Changing a minibinder for Pseudomonas EspA, one variant at a time

The target is the secretion protein EspA from Pseudomonas; the sequence used may be one domain of it.

Target sequence: MDPIVNKFTPVNSLGGVQPTPQSIVNSQSMFSNGLQTMQNIMLQLTQSGNDLFAQMNKKSEIARDAQEKANLVEGVMAKLDKPESKGELPPSVIDYMKANNILVDGKTIDEFMEGKGGKLDKGDLMMVKSSLETVAGRATDFNQQSQLKLQQVMQNYSTSNQLTQSMQSMLAEMTKGTASAIR

Starting design, a 71-residue minibinder: PKTLKEQIKEKPPEIVKNAIDVEREAATTKDPDEKARLRKLASYLTIMIELMAVALKLVDEIDDLEEAINQ

Structure prediction before any mutation:
């Protein structure tokens, strides 16, 4: 009596372990390597995105601080009684302009004050105030435009990160199918 | 060590070649369960390629913003 091979019986259940085809093993290895690459990329993009948000927050602080320093200069100007009167820049304004590389008439604040004996007339004080107000306005405009663009980028990042996290489940499905084929 | 952009640019061509090879094997595979498994594998490789393309675009956009901030 001859045994009859049942067409509904899977080949891998008929008497042994079926070797996994080389193309499947290669593809699982490549998917696993690609998953690791994507995880490293997503991690670096997260840090780059957070650093960019921190830099933009610093620019928002510069805009507020520049306007506050401009107000201090206005305060010095307001105390000048006569057209020939002179006033000192507060050290905090000078330090702020040096720390942030804020130019007056194309010069560093040190260069602008050179030869003026540590005091500025009302016209020179106005030039310092105007430079600070320009910095504040430019930082505000730049920051608004940059925030909108970065929010759009981070939406695409969030979607990609979610899909990257789901790729581990895809690898598990691939590996489960291989283990079944071997058995 | 390779930059992030270099890593993203190098992987897709290799994965595309592998996905094509898997699809060719699926076309000549007669067992319907094995054929379906191979096609699913190719679709997952395709998803990975698409995600790497999005990541490259994101790297470029972040680099552009970083340059604009630092001037």
């Amino acid at each position: 009596m001859d045994p009859i091979v049942n067409k509904f019986t899977p080949v891998n259940s008929l008497g042994g372990v079926q070797p996994t085809p080389q193309s499947i093993v290669n593809s699982q290895s490549m998917f696993s390597n690609g998953l690791q690459t994507m995880q490293n990329i997503m991690l670096q993009l997260t840090q780059s995105g957070n650093d960019l948000f921190a830099q933009m927050n610093k620019k928002s602080e510069i805009a507020r601080d520049a306007q506050e320093k401009a107000n201090l200069v206005e305060g010095v100007m307001a105390k000048l009684d006569k057209p020939e009167s002179k006033g000192e820049l507060p050290p905090s304004v000078i330090d702020y302009m040096k720390a942030n590389n804020i130019l007056v008439d194309g010069k560093t604040i040190d260069e602008f004050m050179e030869g003026k004996g540590g005091k500025l007339d009302k016209g020179d004080l106005m030039m310092v105030k105007s430079s600070l107000e320009t910095v504040a306005g430019r930082a505000t405009d730049f920051n608004q435009q940059s925030q909108l663009k970065l929010q759009q980028v981070m939406q695409n990042y969030s979607t990609s990160n979610q899909l990257t996290q789901s790729m581990q489940s895809m690898l598990a499905e691939m590996t489960k199918g291989t283990a079944s084929a071997i058995r | 060590p390779k930059t992030l952009k270099e890593q993203i640019k190098e992987k897709p061509p290799e994965i595309v070649k592998n996905a094509i090879d898997v699809e060719r094997e699926a076309a000549t595979t007669k067992d319907p369960d094995e054929k379906a498994r191979l096609r699913k594998l190719a679709s997952y490789l395709t998803i990975m390629i698409e995600l790497m393309a999005v990541a490259l675009k994101l790297v470029d956009e972040i680099d552009d913003l970083e340059e604009a901030i630092n001037q």

Every structure and every effect described below was computed, and none was tested by a binding experiment.

The first variant made one change, I62M, on the binder's second helix. It was expected to be a stronger binder than the starting design, so M62 was carried forward into the working design. I62 had rested against the target's L45, L52 and V153. M62 kept all three and also touched the target's S48. Methionine is longer and more flexible than isoleucine, which probably helped it cover more of this largely nonpolar patch.

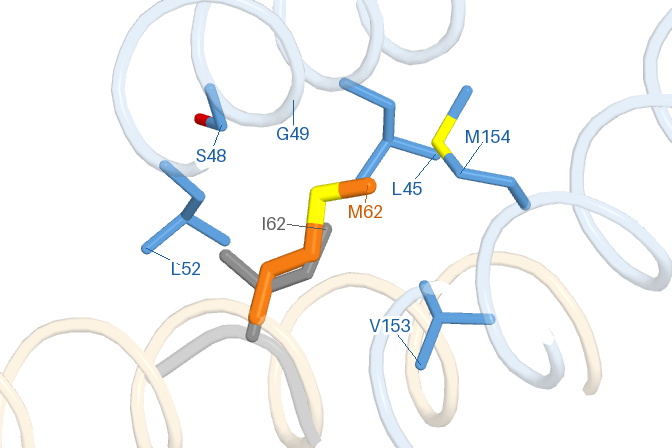
I62M, with the old side chain in gray, the new one in orange and target residues including L45, S48, L52 and V153 in blue. In every panel, a dashed line is a polar contact in that particular model; the description keeps to bonds found in a majority of the models.

The next variant combined L4F, R37E, L51E and L58K. It was expected to reduce affinity greatly, and the working design stayed as it was. Before the changes, L4 met the target's N40, I41 and Q44, R37 hydrogen-bonded to the backbone of G177, L51 lay on L163 and M167, and L58 touched L45, V153, N156 and Y157. The model could not place the altered binder reliably, so no new contacts can be described. Putting charge at 51 and 58, where leucines had met nonpolar target side chains, is a likely problem, but the four changes cannot be separated.

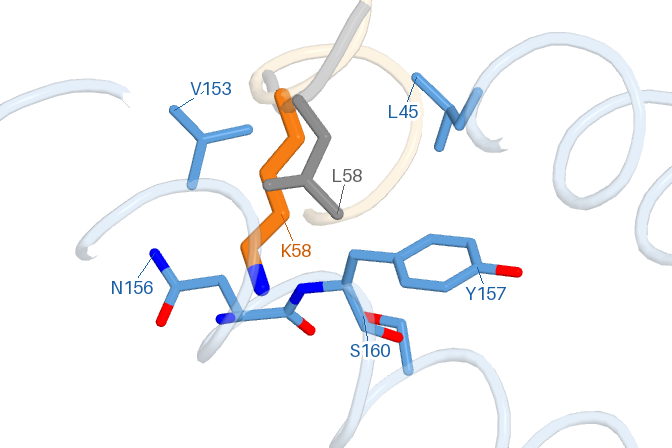
L58K, laid onto the earlier design's pose, near the target's L45, V153, N156 and Y157.

L45Y, also on the second helix, was tried alone. It was expected to make little difference to affinity, and it was not kept. L45 had made only slight contact with the target's S27; Y45 hydrogen-bonded to S27 and lay against F31. The binder shifted, however, and N18 and E25 on its first helix lost their hydrogen bonds to S27 and S23. The new polar contact may simply have paid for the lost ones.

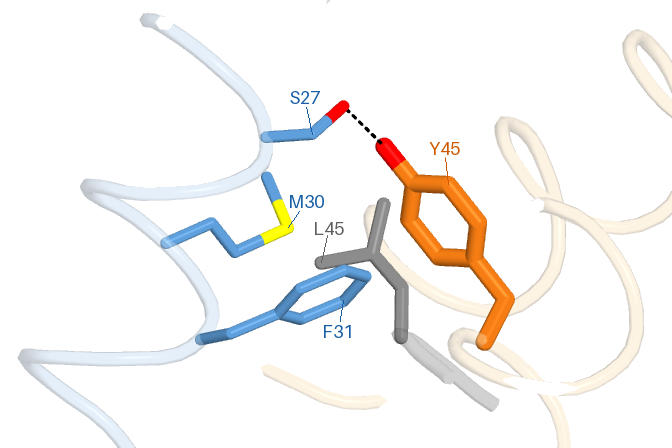
L45Y beside the target's S27, M30 and F31.

M52I came next. This change was expected to hurt binding badly, so M52 stayed. M52 had touched the target's G34 and M38, whereas I52 held no lasting contact with the target. Around it, the binder's L4 lost I41, M48 lost G34 and L58 lost V153. Isoleucine is shorter than methionine and may not have reached the surface.

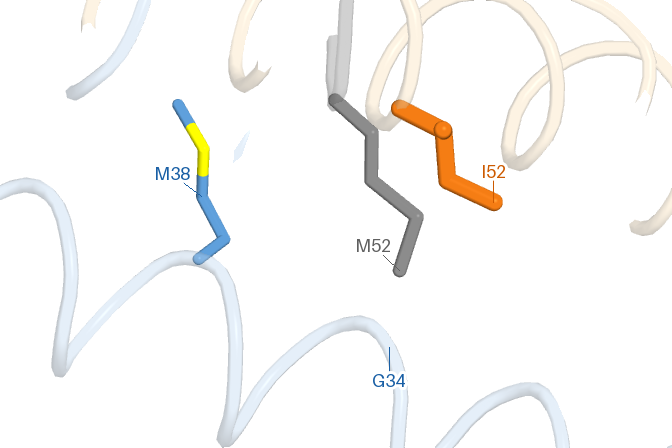
M52I near the target's G34 and M38.

In the next variant, R37Q was the only change. It was expected to be a weaker binder than the working design, which kept its arginine. The side chain of R37 had hydrogen-bonded to the backbone of the target's G177; Q37 only grazed that residue. Contacts further along the helix moved too, with L58 trading V153 for I41 and M52 losing M38. Glutamine is shorter than arginine and carries no charge, which may explain the lost hydrogen bond.

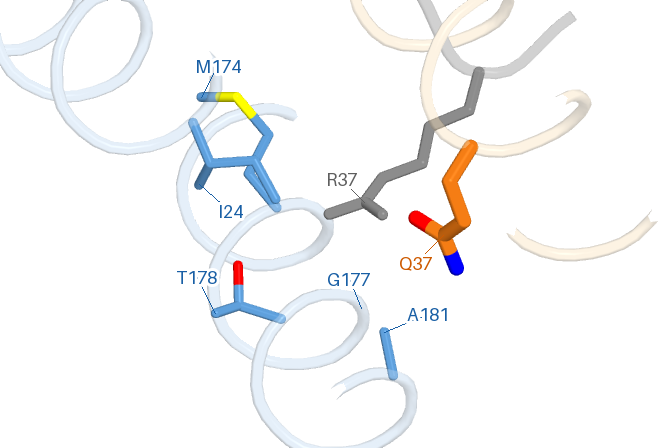
R37Q near the target's I24, M174 and G177.

E25D, V59W and M62N were then made together. The combination was expected to reduce affinity greatly, and none of it was carried forward. D25 kept the hydrogen bond to the target's S23. W59 gave up L45 for I41 and Q44. N62 held only S48, where M62 had also covered L45, L52 and V153. Asparagine is small and polar, a poor replacement on nonpolar neighbors, though the tryptophan may have contributed to the loss as well.

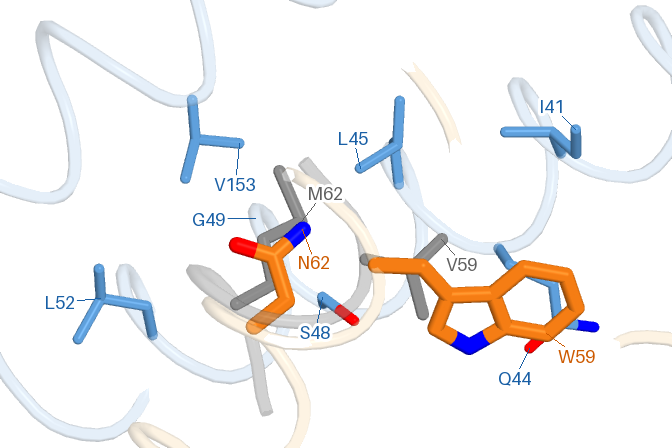
M62N and V59W near target residues including I41, Q44, L45, S48, L52 and V153.

The next variant joined E14P, M48I, M62F and I69N. It was expected to hurt binding, and the working design was left unchanged. The contacts looked largely intact. P14 grazed M30 as E14 had, I48 still met F31, G34 and M167, and F62 kept all of M62's neighbors and added G49. N69 hydrogen-bonded to the target's Q55 and K59 but no longer touched L52. These contacts do not account for the loss. Proline fits poorly within a helix, so E14P is one possible cause among the four.

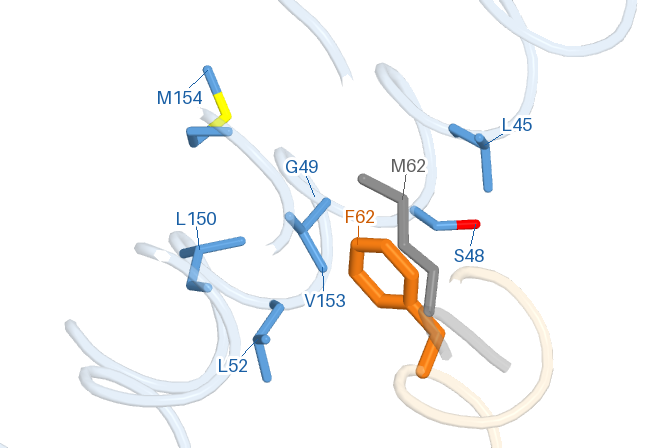
M62F near target residues including L45, S48, G49, L52 and V153.

I8Q, Y44V and M62W made up the following variant. It was expected to be a far weaker binder, and all three original residues stayed. I8 had made slight contact with the target's T37, M38 and I41. Y44 had touched F31, M170 and M174 and hydrogen-bonded to E173, while M62 had covered L45, S48, L52 and V153. The prediction gave no reliable placement for the new binder. Valine has no hydroxyl and could not replace the tyrosine's hydrogen bond, but the effect of each change remains unknown.

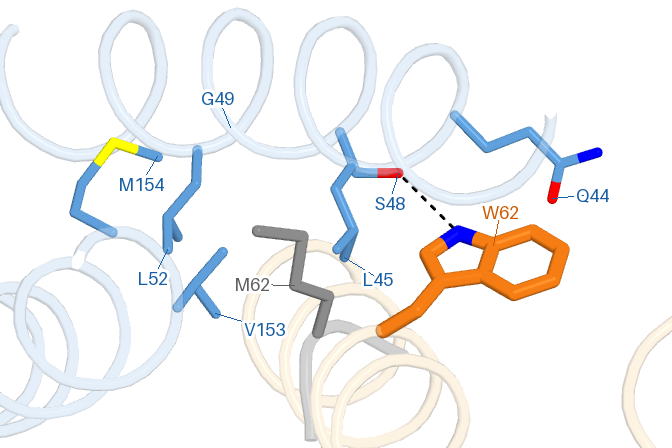
M62W near target residues including Q44, L45, S48, L52 and V153.

E61L was tested by itself. It was expected to leave affinity about the same, and E61 was retained. E61 had formed a salt bridge with the target's K149 and also touched V153. L61 lost both and rested on Q152 and N156 instead. Nonpolar contact may have made up for the missing charge pair.

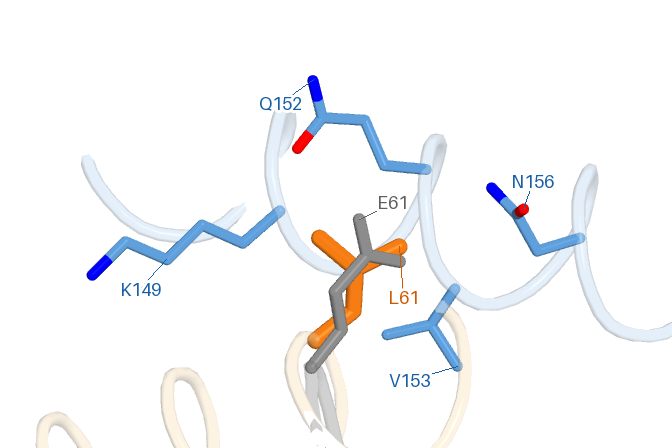
E61L near the target's K149, Q152, V153 and N156.

The next variant carried I47V, L51G and I69L. It was expected to enhance affinity, and all three changes entered the working design. V47 still touched the target's M170. G51 kept only slight contact where L51 had met L163 and M167. L69 reached Q55, M56 and F142, giving up L52 and the hydrogen bond from its own backbone to K59. Nearby, V54 gained T159 and S160, perhaps because the smaller residue at 51 left it more room. Which change brought the gain cannot be told.

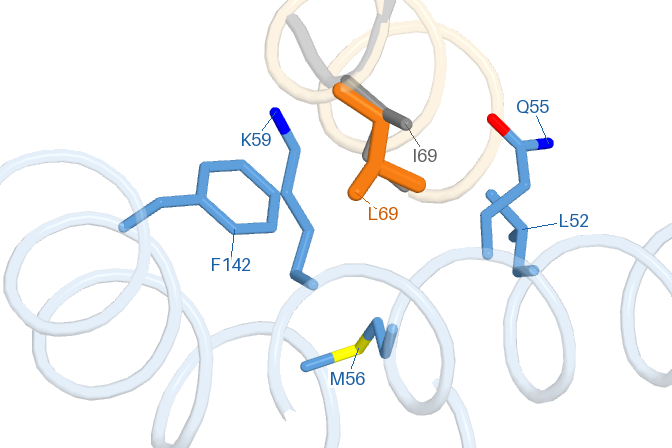
I69L near the target's L52, Q55, M56, K59 and F142.

E66F followed, again as a single change. It was expected to be a stronger binder, and F66 joined the working design. E66 had only brushed the target's L52 and Q55, while F66 lay against S48, D51, L52 and Q55. A large aromatic ring offers much more nonpolar surface than a charged glutamate, which probably outweighed two small losses elsewhere, A55 from M38 and V59 from L45.

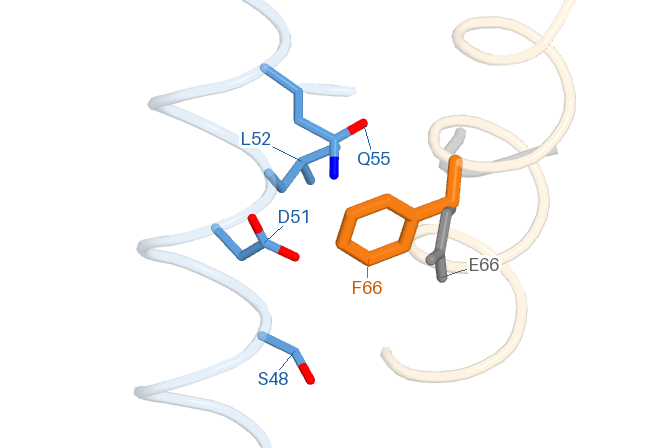
E66F near the target's S48, D51, L52 and Q55.

K11M, Y44F, A55E and A68S were combined next. The variant was expected to reduce affinity, and the working design did not change. The binder took up a different pose. M11 lost T37, and S68 lost F142, making only slight contact with R138. E55 touched L45, S48 and V153. F44 moved to M38, L163, S166 and M167, without the hydrogen bond Y44 had made to E173. Phenylalanine lacks the hydroxyl needed for that bond, but with four changes and a new pose, the loss cannot be pinned on it.

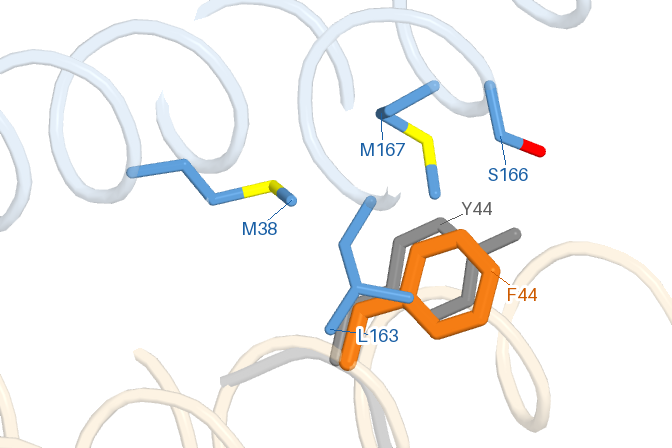
Y44F, with the old binder laid onto the new pose, near the target's M38, L163, S166 and M167.

Another variant brought together Q7F, E34Q, L45I and A55V. It was expected to hurt binding badly, so none of the four was kept. Several contacts actually grew: F7 met T37 and I41, Q34 kept P21 and hydrogen-bonded to the backbone of P19, and V55 touched I41. Against that, I45 made weaker contact with F31, and the binder's I15, E50 and V54 lost M30, L163 and N156. The contacts do not clearly explain so large a drop.

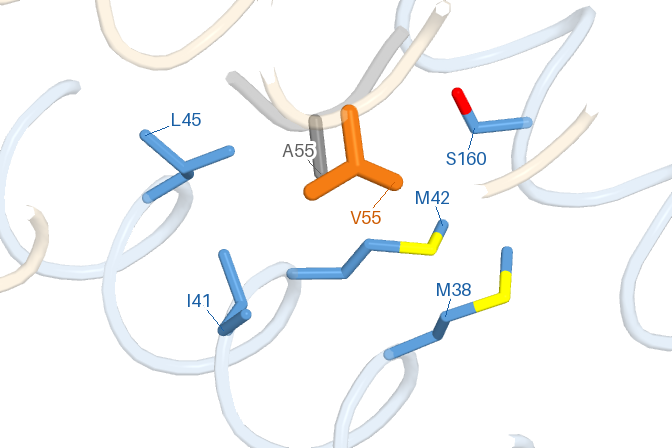
A55V near the target's M38, I41, M42, L45 and S160.

R37Q was then tried again, now on the improved working design. This time it was expected to make little difference, and R37 was kept. Both the arginine and the glutamine rested on the target's I24, and the only other change was that M52 lost M38. The arginine no longer held its hydrogen bond to G177, so there was probably less to lose than before.

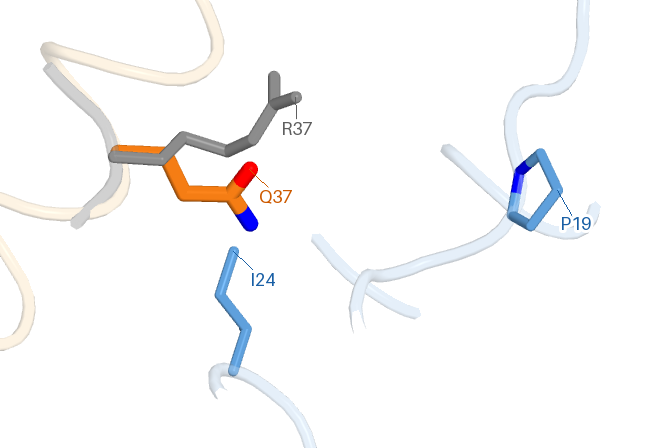
R37Q near the target's P19 and I24.

At position 61, the next variant carried E61W. It was expected to be a far weaker binder, and E61 stayed. E61 had touched K149 and Q152 and hydrogen-bonded to N156. W61 covered Q152, V153 and N156 but lost K149 and the hydrogen bond. Elsewhere L4 lost L45, N18 lost S27 and E34 lost P21. Leucine had been tolerated here, so tryptophan's bulk is a likelier cause than the missing charge.

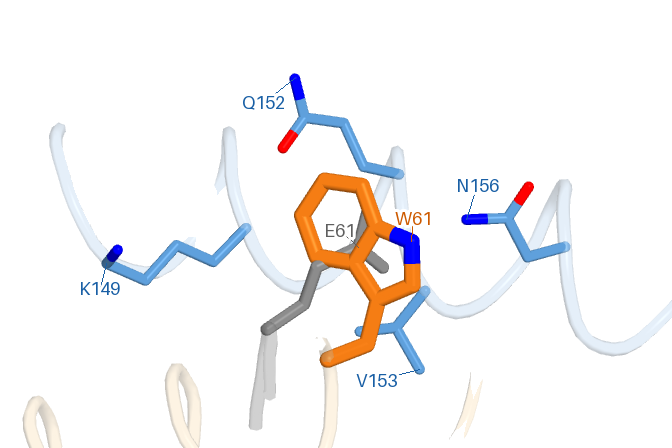
E61W near the target's K149, Q152, V153 and N156.

L38F was made alone. It was expected to have almost no effect on affinity, and it was not adopted at this point. L38 had rested on the target's I24; F38 did the same and also reached P21. Both side chains are nonpolar and suit this spot, which may be why the exchange mattered so little.

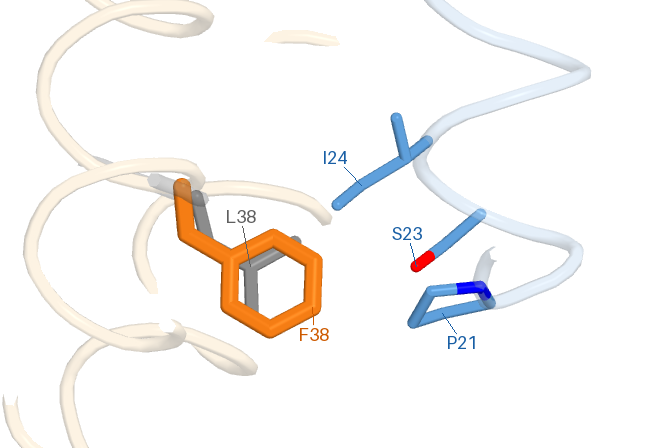
L38F near the target's P21, S23 and I24.

The next variant combined P12L, L38F, L45Y and E50D. It was expected to enhance affinity, and all four changes were carried forward. Residue 12 had no lasting contact with the target before or after. F38 stayed on I24. Y45 kept F31, and its side chain hydrogen-bonded to the backbone of S27 and F31. D50 made less contact with L163 than E50 had. On the first helix, Q7 gained a hydrogen bond to Q44, while I15 lost M30 and N18 lost S27. The added hydrogen bonds may have helped, but L38F and L45Y had each made little difference alone in earlier backgrounds, so the gain belongs to the set.

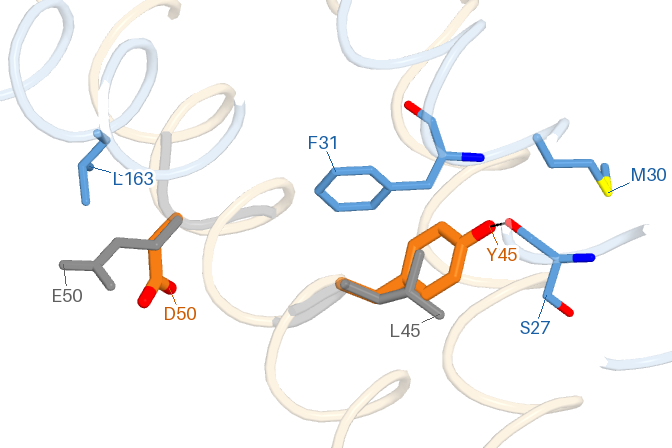
L45Y and E50D near the target's S27, M30, F31 and L163.

This last variant was the best design overall, expected to be a far stronger binder than the starting design. It carries P12L, L38F, L45Y, I47V, E50D, L51G, I62M, E66F and I69L.

Final design: PKTLKEQIKEKLPEIVKNAIDVEREAATTKDPDEKARFRKLASYYTVMIDGMAVALKLVDEMDDLFEALNQ

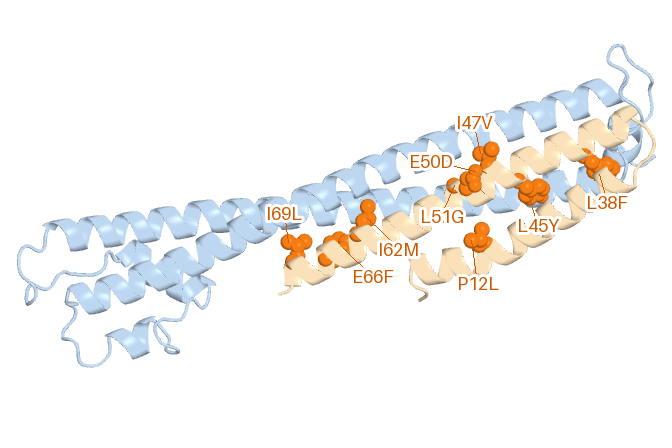
The whole final complex, with the target in pale blue, the binder in pale orange and the side chains that differ from the start as orange spheres.

Taken together, the predictions favor a binder whose second helix carries most of the interface. At 66 they favor a large aromatic residue over glutamate, the clearest single lesson here along with methionine at 62. Asparagine, phenylalanine and tryptophan at 62 appeared only in weaker combinations, so their own effects are uncertain. Methionine is also favored at 52, where isoleucine lost its hold. Position 58 appears to want leucine against L45, V153 and Y157, although lysine was tried there only alongside other changes.

Polar partners matter at the edges. Y44 pairs with the target's E173 while touching its nonpolar neighbors, and both replacements came in weaker sets. K40 with E173 and D64 with K149 form modelled salt bridges that no variant tested. Position 61 accepts glutamate or leucine but not tryptophan. Arginine at 37 is the safer choice, since glutamine was costly in one background and neutral in another. Tyrosine at 45 and phenylalanine at 38 are acceptable, with any benefit seen only in combination.

At 69 the predictions lean toward a nonpolar side chain, and at 51 toward a small one, but both rest on combined changes. On the first helix, L4 and I8 offer nonpolar contact to I41. What to avoid, as far as these models show, is charge against the nonpolar patches, side chains too short to reach them, and bulk where the fit is already close.